The starting design is a 74-residue minibinder that lays two helices against a toprim domain-containing protein from Thermococcus sp.

Target: MYAENYKRFLELIDEVREFEGAIVVEGPRDEVALRNLGVRVEIIRLSRLPLSETALIASSFGNVMILTDFDSAGEELAGKLLRYLEGFPCRVDSKTRRELRRIVKKDIKGVEDLYRLYLKTASVSDPQWRGYNEAKKDRASPHFS

Starting binder: DNEEELRALKRRAKQISKRIRALKKQIKKLEKNSGSSGSSEAKKLKKTIRRAIKFLEKRLKEVNKEIKELEAAQ

Predicted complex (target, then binder):
């Protein structure tokens, strides 16, 4: 992930952490990652329910964030789930996933890796920690710079 | 901290309970109207709602167990 996206990535993680409603993810490892990020709202896993039942349950919380994986299969699931949710009186956040995908798709495949990427990004953004890491890079380089 | 985590868990339990009650009301309304059609769509919707209730009741038990465990750790 390019350094110009570090700030936006951390902002998007804060938006996920502060979301009030229910968050829909694909599986239990995704839920674990979000709990480690400090998410405290209900997280609904797609793994055992038809999409229509998932949409019904999620809509009952009033606000729903769709956080399926960032690959093409996850994009397809997000679109299908959004279509079901449009049949219910709830607000749907599908934008956060789309922005995350644009920023992180070269680094990770899915939501289960967000916590690991967050820790890596936060440590690089610390000025003291950044200096240590740049020194290690220069020492490993074959050139004399 | 444990206190903030406990408050969040209790809020989740309350929200899940509220939704379970709303879904149970919806089932009762559909059953009152069952003489109007008995349609396959109405039957499918009732089945979907019953499964959603069962799912949420299981989640509520899990959240309540977490609450008890966290209270015992205080």

Helix 1 of the binder runs past the target's Arg40, Glu42 and Ser60. Helix 2 covers a hydrophobic patch formed by the target's Leu49 and Ile57, with salt bridges on either side: binder Arg51 to target Glu53, and binder Arg59 to target Glu31 and Glu42. All structures and binding effects here are computed, not measured, and may be mistaken.

## Glu4→Asp

Binder Glu4, early in helix 1, forms a salt bridge with target Arg40. With Glu4→Asp, the predicted association seems to hold. The shorter acid only grazes Arg40, suggesting that the bridge contributes little. The swap is not kept.

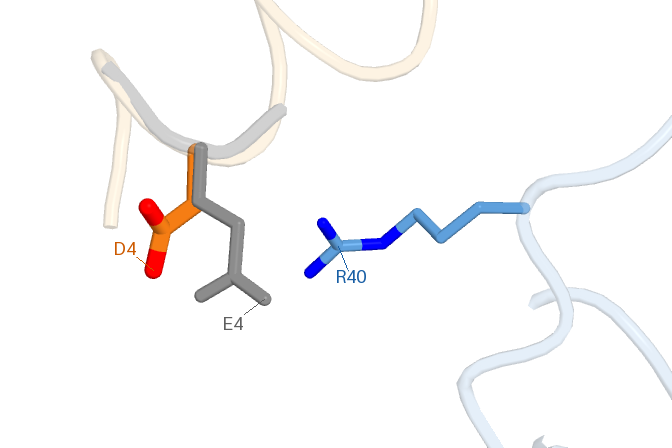
Glu4→Asp beside target Arg40, with the old side chain gray, the new one orange and target residues blue. Dashes in these pictures mark polar contacts in a single prediction; some don't hold up in repeat predictions, and the text doesn't count them.

## Ala8→Glu

One turn along, binder Ala8 rests against the same arginine. Predicted binding after Ala8→Glu is reduced, and the variant has no reliable placement on the target. An acid might look like a natural partner for Arg40, but there may be room only for a small side chain. Alanine stays.

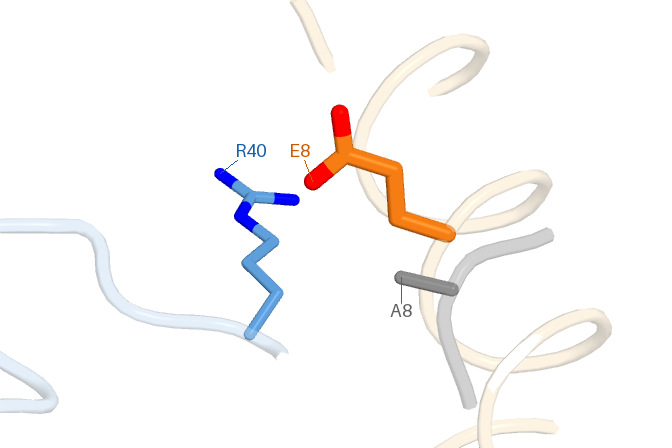
Ala8→Glu with target Arg40.

## Glu5→Gln

Binder Glu5 just brushes target Arg40. Glu5→Gln seems to leave predicted affinity intact. The glutamine makes no lasting contact, and binder Glu4 stops packing on Arg40, again suggesting that these acids matter little. The starting design remains the best so far.

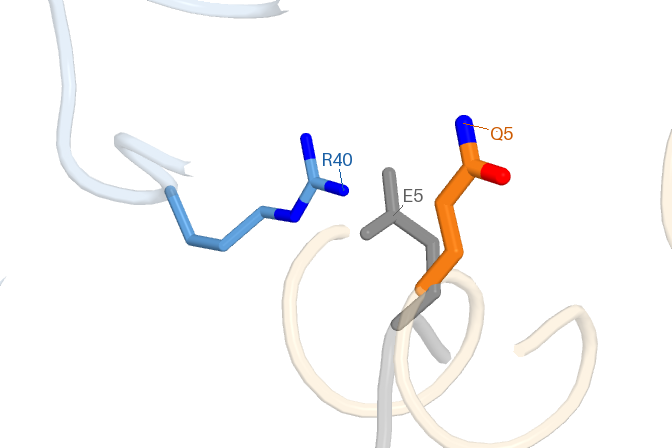
Glu5→Gln near target Arg40.

## Ala52→Leu

On helix 2, binder Ala52 sits against target Ile57. With Ala52→Leu, the modelled association seems to deteriorate, and the docking becomes uncertain. Leucine suits the hydrophobic surface chemically, but its bulk probably holds the helix away. The swap is dropped.

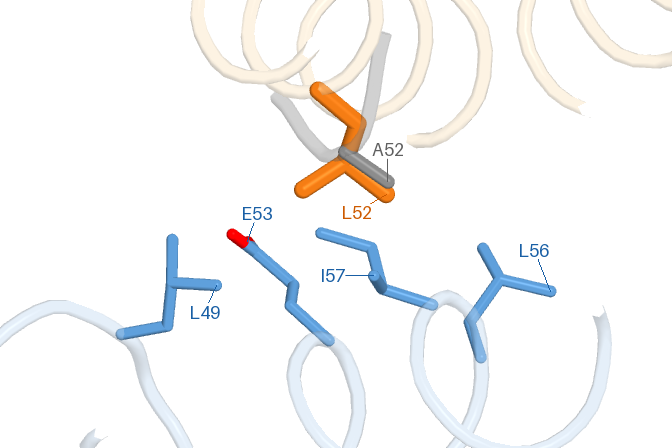
Ala52→Leu among target Leu49, Glu53, Leu56 and Ile57.

## Thr48→Ala

Binder Thr48, a turn earlier, packs against target Glu53. After Thr48→Ala, binding is tentatively predicted to improve. Alanine keeps that contact with a smaller side chain, which may let the helix settle more comfortably, and it also favors helical structure more than threonine does. This becomes the best design so far.

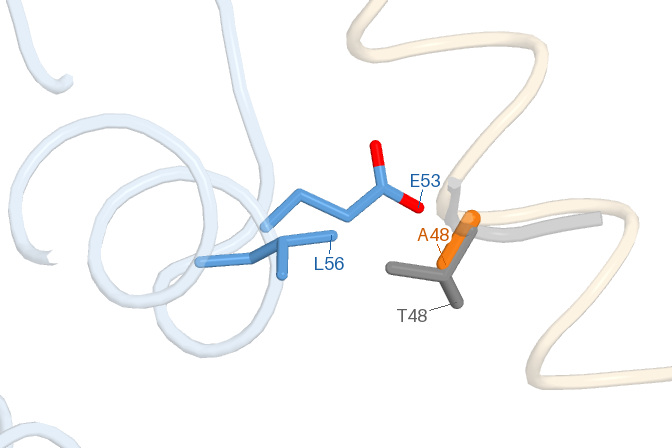
Thr48→Ala next to target Glu53 and Leu56.

## Phe55→Ile

Binder Phe55 spans target Leu49 and Ile57. Phe55→Ile seems to diminish predicted affinity sharply. Isoleucine touches Leu49 but loses Ile57, and a new hydrogen bond from binder Arg59 to the backbone of target Ile43 does not compensate. The ring's reach is probably needed to cover the patch, and phenylalanine stays.

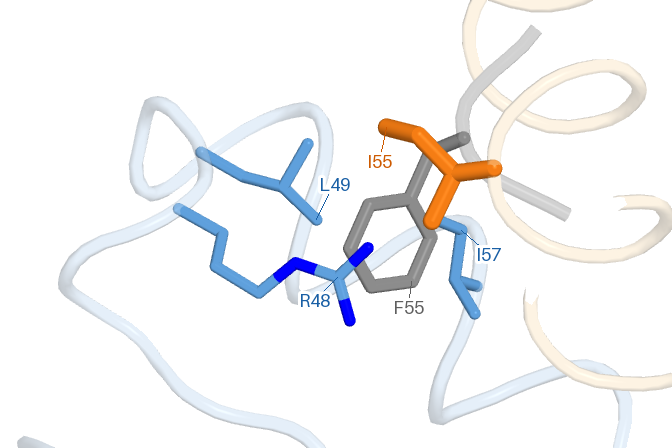
Phe55→Ile with target Arg48, Leu49 and Ile57.

## Leu56→Glu

The binder's Leu56 also leans on target Ile57. With Leu56→Glu, the computed association seems to deteriorate badly, leaving no dependable binding arrangement. A carboxylate against this hydrophobic surface would give up water without gaining a partner, which likely explains the loss. Leucine is retained.

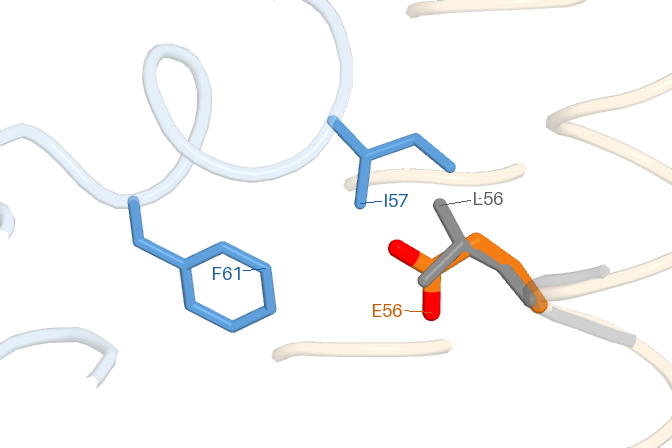
Leu56→Glu, laid onto the earlier design's pose, with target Ile57 and Phe61.

## Arg51→Tyr

Binder Arg51, on helix 2, pairs with target Glu53. Predicted binding after Arg51→Tyr is greatly reduced, and the binder's position is no longer well defined. Tyrosine cannot form the salt bridge, and its rigid ring may fit poorly where a flexible chain lay. The swap is discarded.

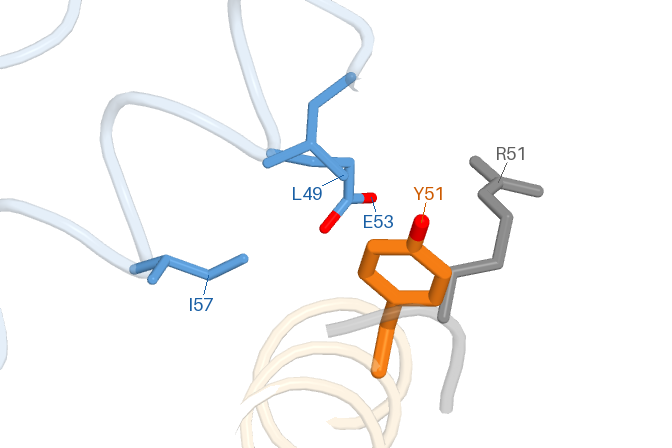
Arg51→Tyr with target Leu49, Glu53 and Ile57.

## Leu56→Ile

Here the binder's Leu56, lying against target Ile57, is exchanged for its isomer. Leu56→Ile seems to diminish modelled affinity. The contact with Ile57 survives, so hydrophobicity alone appears insufficient: branching next to the backbone may spoil the fit or strain the helix. Leucine stays.

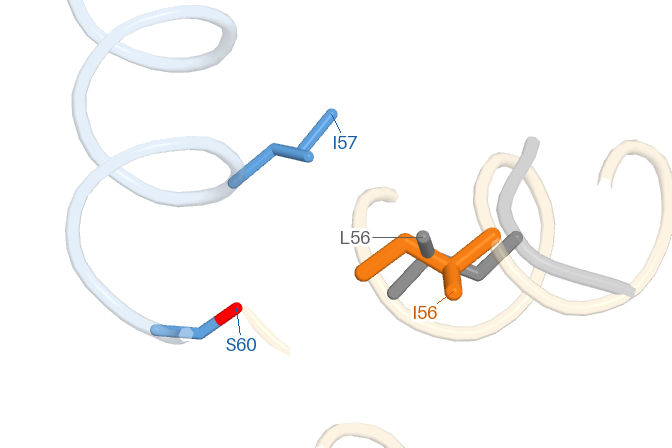
Leu56→Ile beside target Ile57 and Ser60.

## Phe55→Tyr

This swap adds a hydroxyl to the binder ring that covers target Leu49 and Ile57. With Phe55→Tyr, the predicted association seems to hold. Tyrosine keeps both contacts, adds target Ile44 and hydrogen-bonds to the backbone of target Arg45, while binder Arg59 bonds to the Ile43 backbone. The cost of taking the hydroxyl out of water may cancel these gains. The swap is not adopted.

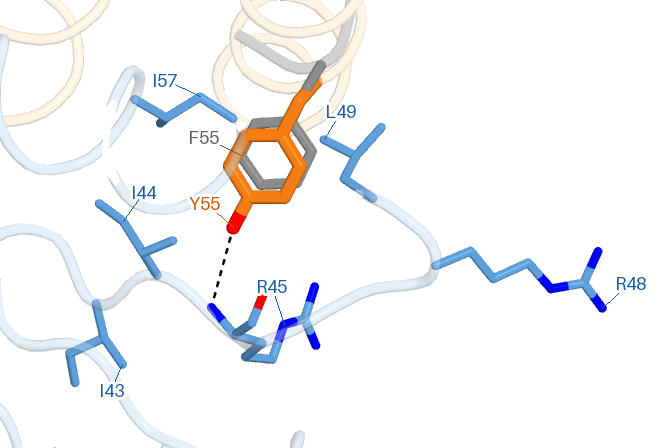
Phe55→Tyr with target Ile43, Ile44, Arg45, Arg48, Leu49 and Ile57.

## Ala48→Leu

In the best design so far, binder Ala48 touches target Glu53. After Ala48→Leu, binding is tentatively predicted to weaken. Leucine keeps Glu53 and also reaches the target's Leu56, yet the extra contact does not pay. Since alanine outperforms both threonine and leucine, small size is probably what counts here, and alanine remains.

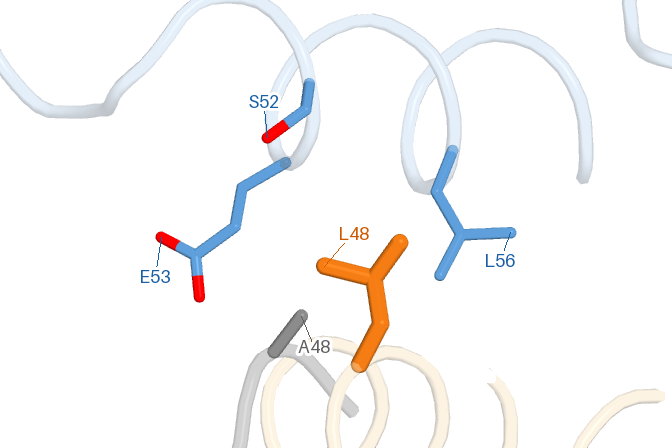
Ala48→Leu near target Ser52, Glu53 and Leu56.

## Arg19→Gln

On helix 1, binder Arg19 packs against target Ser60 and Phe61 and hydrogen-bonds to the Ser60 backbone. Arg19→Gln seems to enhance predicted affinity. Glutamine makes the same contacts, so they do not explain the gain; a shorter, neutral side chain may simply be easier to accommodate. Gln19 joins Ala48 in the best design so far.

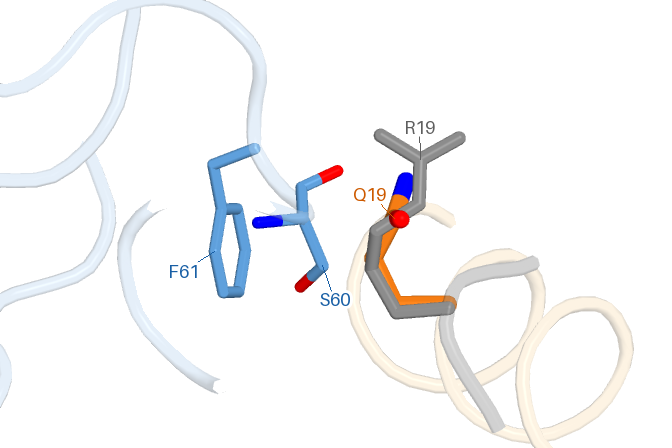
Arg19→Gln against target Ser60 and Phe61.

## Phe55→Tyr alongside Gln19

With Gln19 in place, binder Phe55 contacts target Ile44, Leu49 and Ile57. With Phe55→Tyr, the modelled association now seems to deteriorate. Tyrosine misses Ile44 and makes no hydrogen bond to Arg45. Elsewhere, binder Gln19, Arg51 and Arg59 stop packing on target Phe61, Leu49 and Glu42, respectively. The hydroxyl may be tolerable only when it finds a partner, so phenylalanine stays.

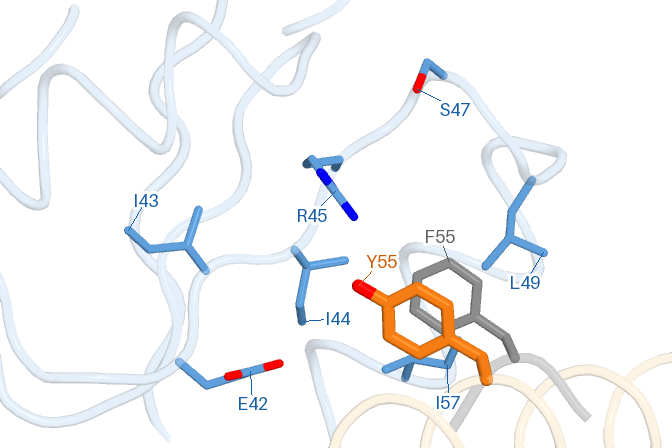
Phe55→Tyr with target residues including Glu42, Ile44, Arg45, Leu49 and Ile57.

## Leu56→Val

The binder's Leu56 now contacts both Ile57 and Phe61 of the target. Predicted binding after Leu56→Val is much reduced, with no convincing docked structure. Valine branches near the backbone, like isoleucine, and is a carbon smaller, so it probably leaves the patch underfilled. Leucine is kept.

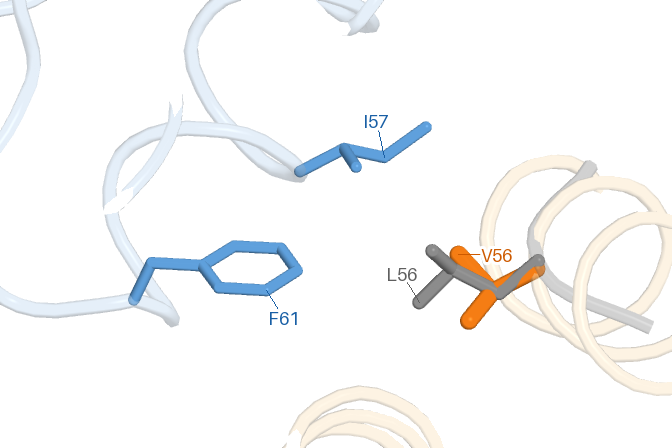
Leu56→Val with target Ile57 and Phe61.

## Leu23→Phe

Binder Leu23, on helix 1, has no consistent contact with the target. Leu23→Phe seems to enhance predicted affinity greatly. The ring reaches the target's Leu56 and Ser60, although binder Gln19 loses its packing on Phe61. The larger side chain likely bridges a gap and extends the hydrophobic interface. This is the new best design so far.

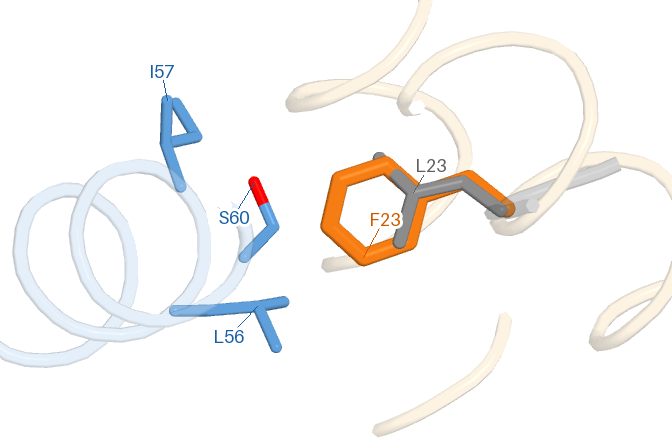
Leu23→Phe with target Leu56, Ile57 and Ser60.

## Arg51→Lys

Binder Arg51 now lies along target Leu49 while pairing with Glu53. With Arg51→Lys, the predicted association seems to deteriorate severely. Lysine keeps the salt bridge but loses Leu49. Binder Ala48 also comes off target Glu53, Phe55 off Ile44, and Arg59 loses its hydrogen bond to the Ile43 backbone. Charge alone appears insufficient; arginine's length and flat tip may help seat the whole helix. Arginine stays.

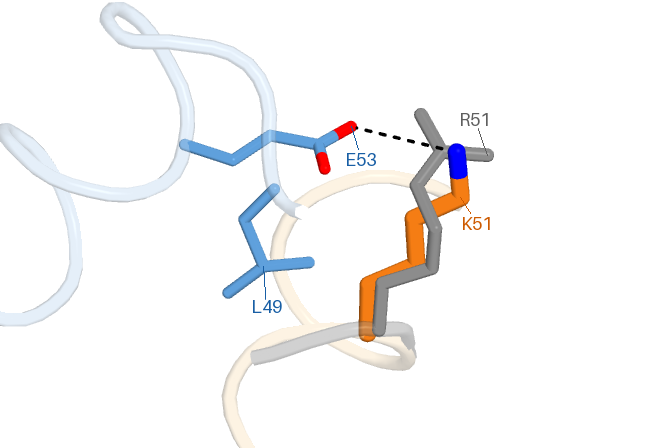
Arg51→Lys with target Leu49 and Glu53.

## What this target wants

The best design overall carries Thr48→Ala, Arg19→Gln and Leu23→Phe. It is predicted to bind far better than the start, with a confidently modelled interface.

Final binder: DNEEELRALKRRAKQISKQIRAFKKQIKKLEKNSGSSGSSEAKKLKKAIRRAIKFLEKRLKEVNKEIKELEAAQ

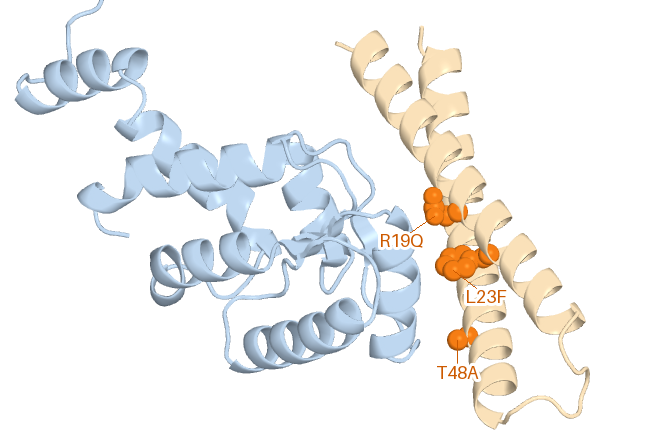
The final complex, with the target pale blue, the binder pale orange and side chains that differ from the start as orange spheres.

The predictions favor well-fitted hydrophobic cover for the target's Ile44, Leu49, Leu56, Ile57 and Phe61. The binder supplies it with phenylalanine at 55, leucine at 56 and a second phenylalanine reaching in from 23. Around these, they favor alanine at binder positions 8, 48 and 52, neutral glutamine at 19, and arginine specifically at 51, facing target Glu53. Binder Arg12 and Arg59 also make salt bridges, though neither is varied, while the acids at 4 and 5 appear to matter little.

The predictions argue against enlarging the three alanines, putting an acid or a β-branched residue at binder position 56, and replacing Phe55 with isoleucine or Arg51 with lysine or tyrosine. Tyrosine at 55 is at best neutral: on this surface, extra contacts do not guarantee stronger predicted binding.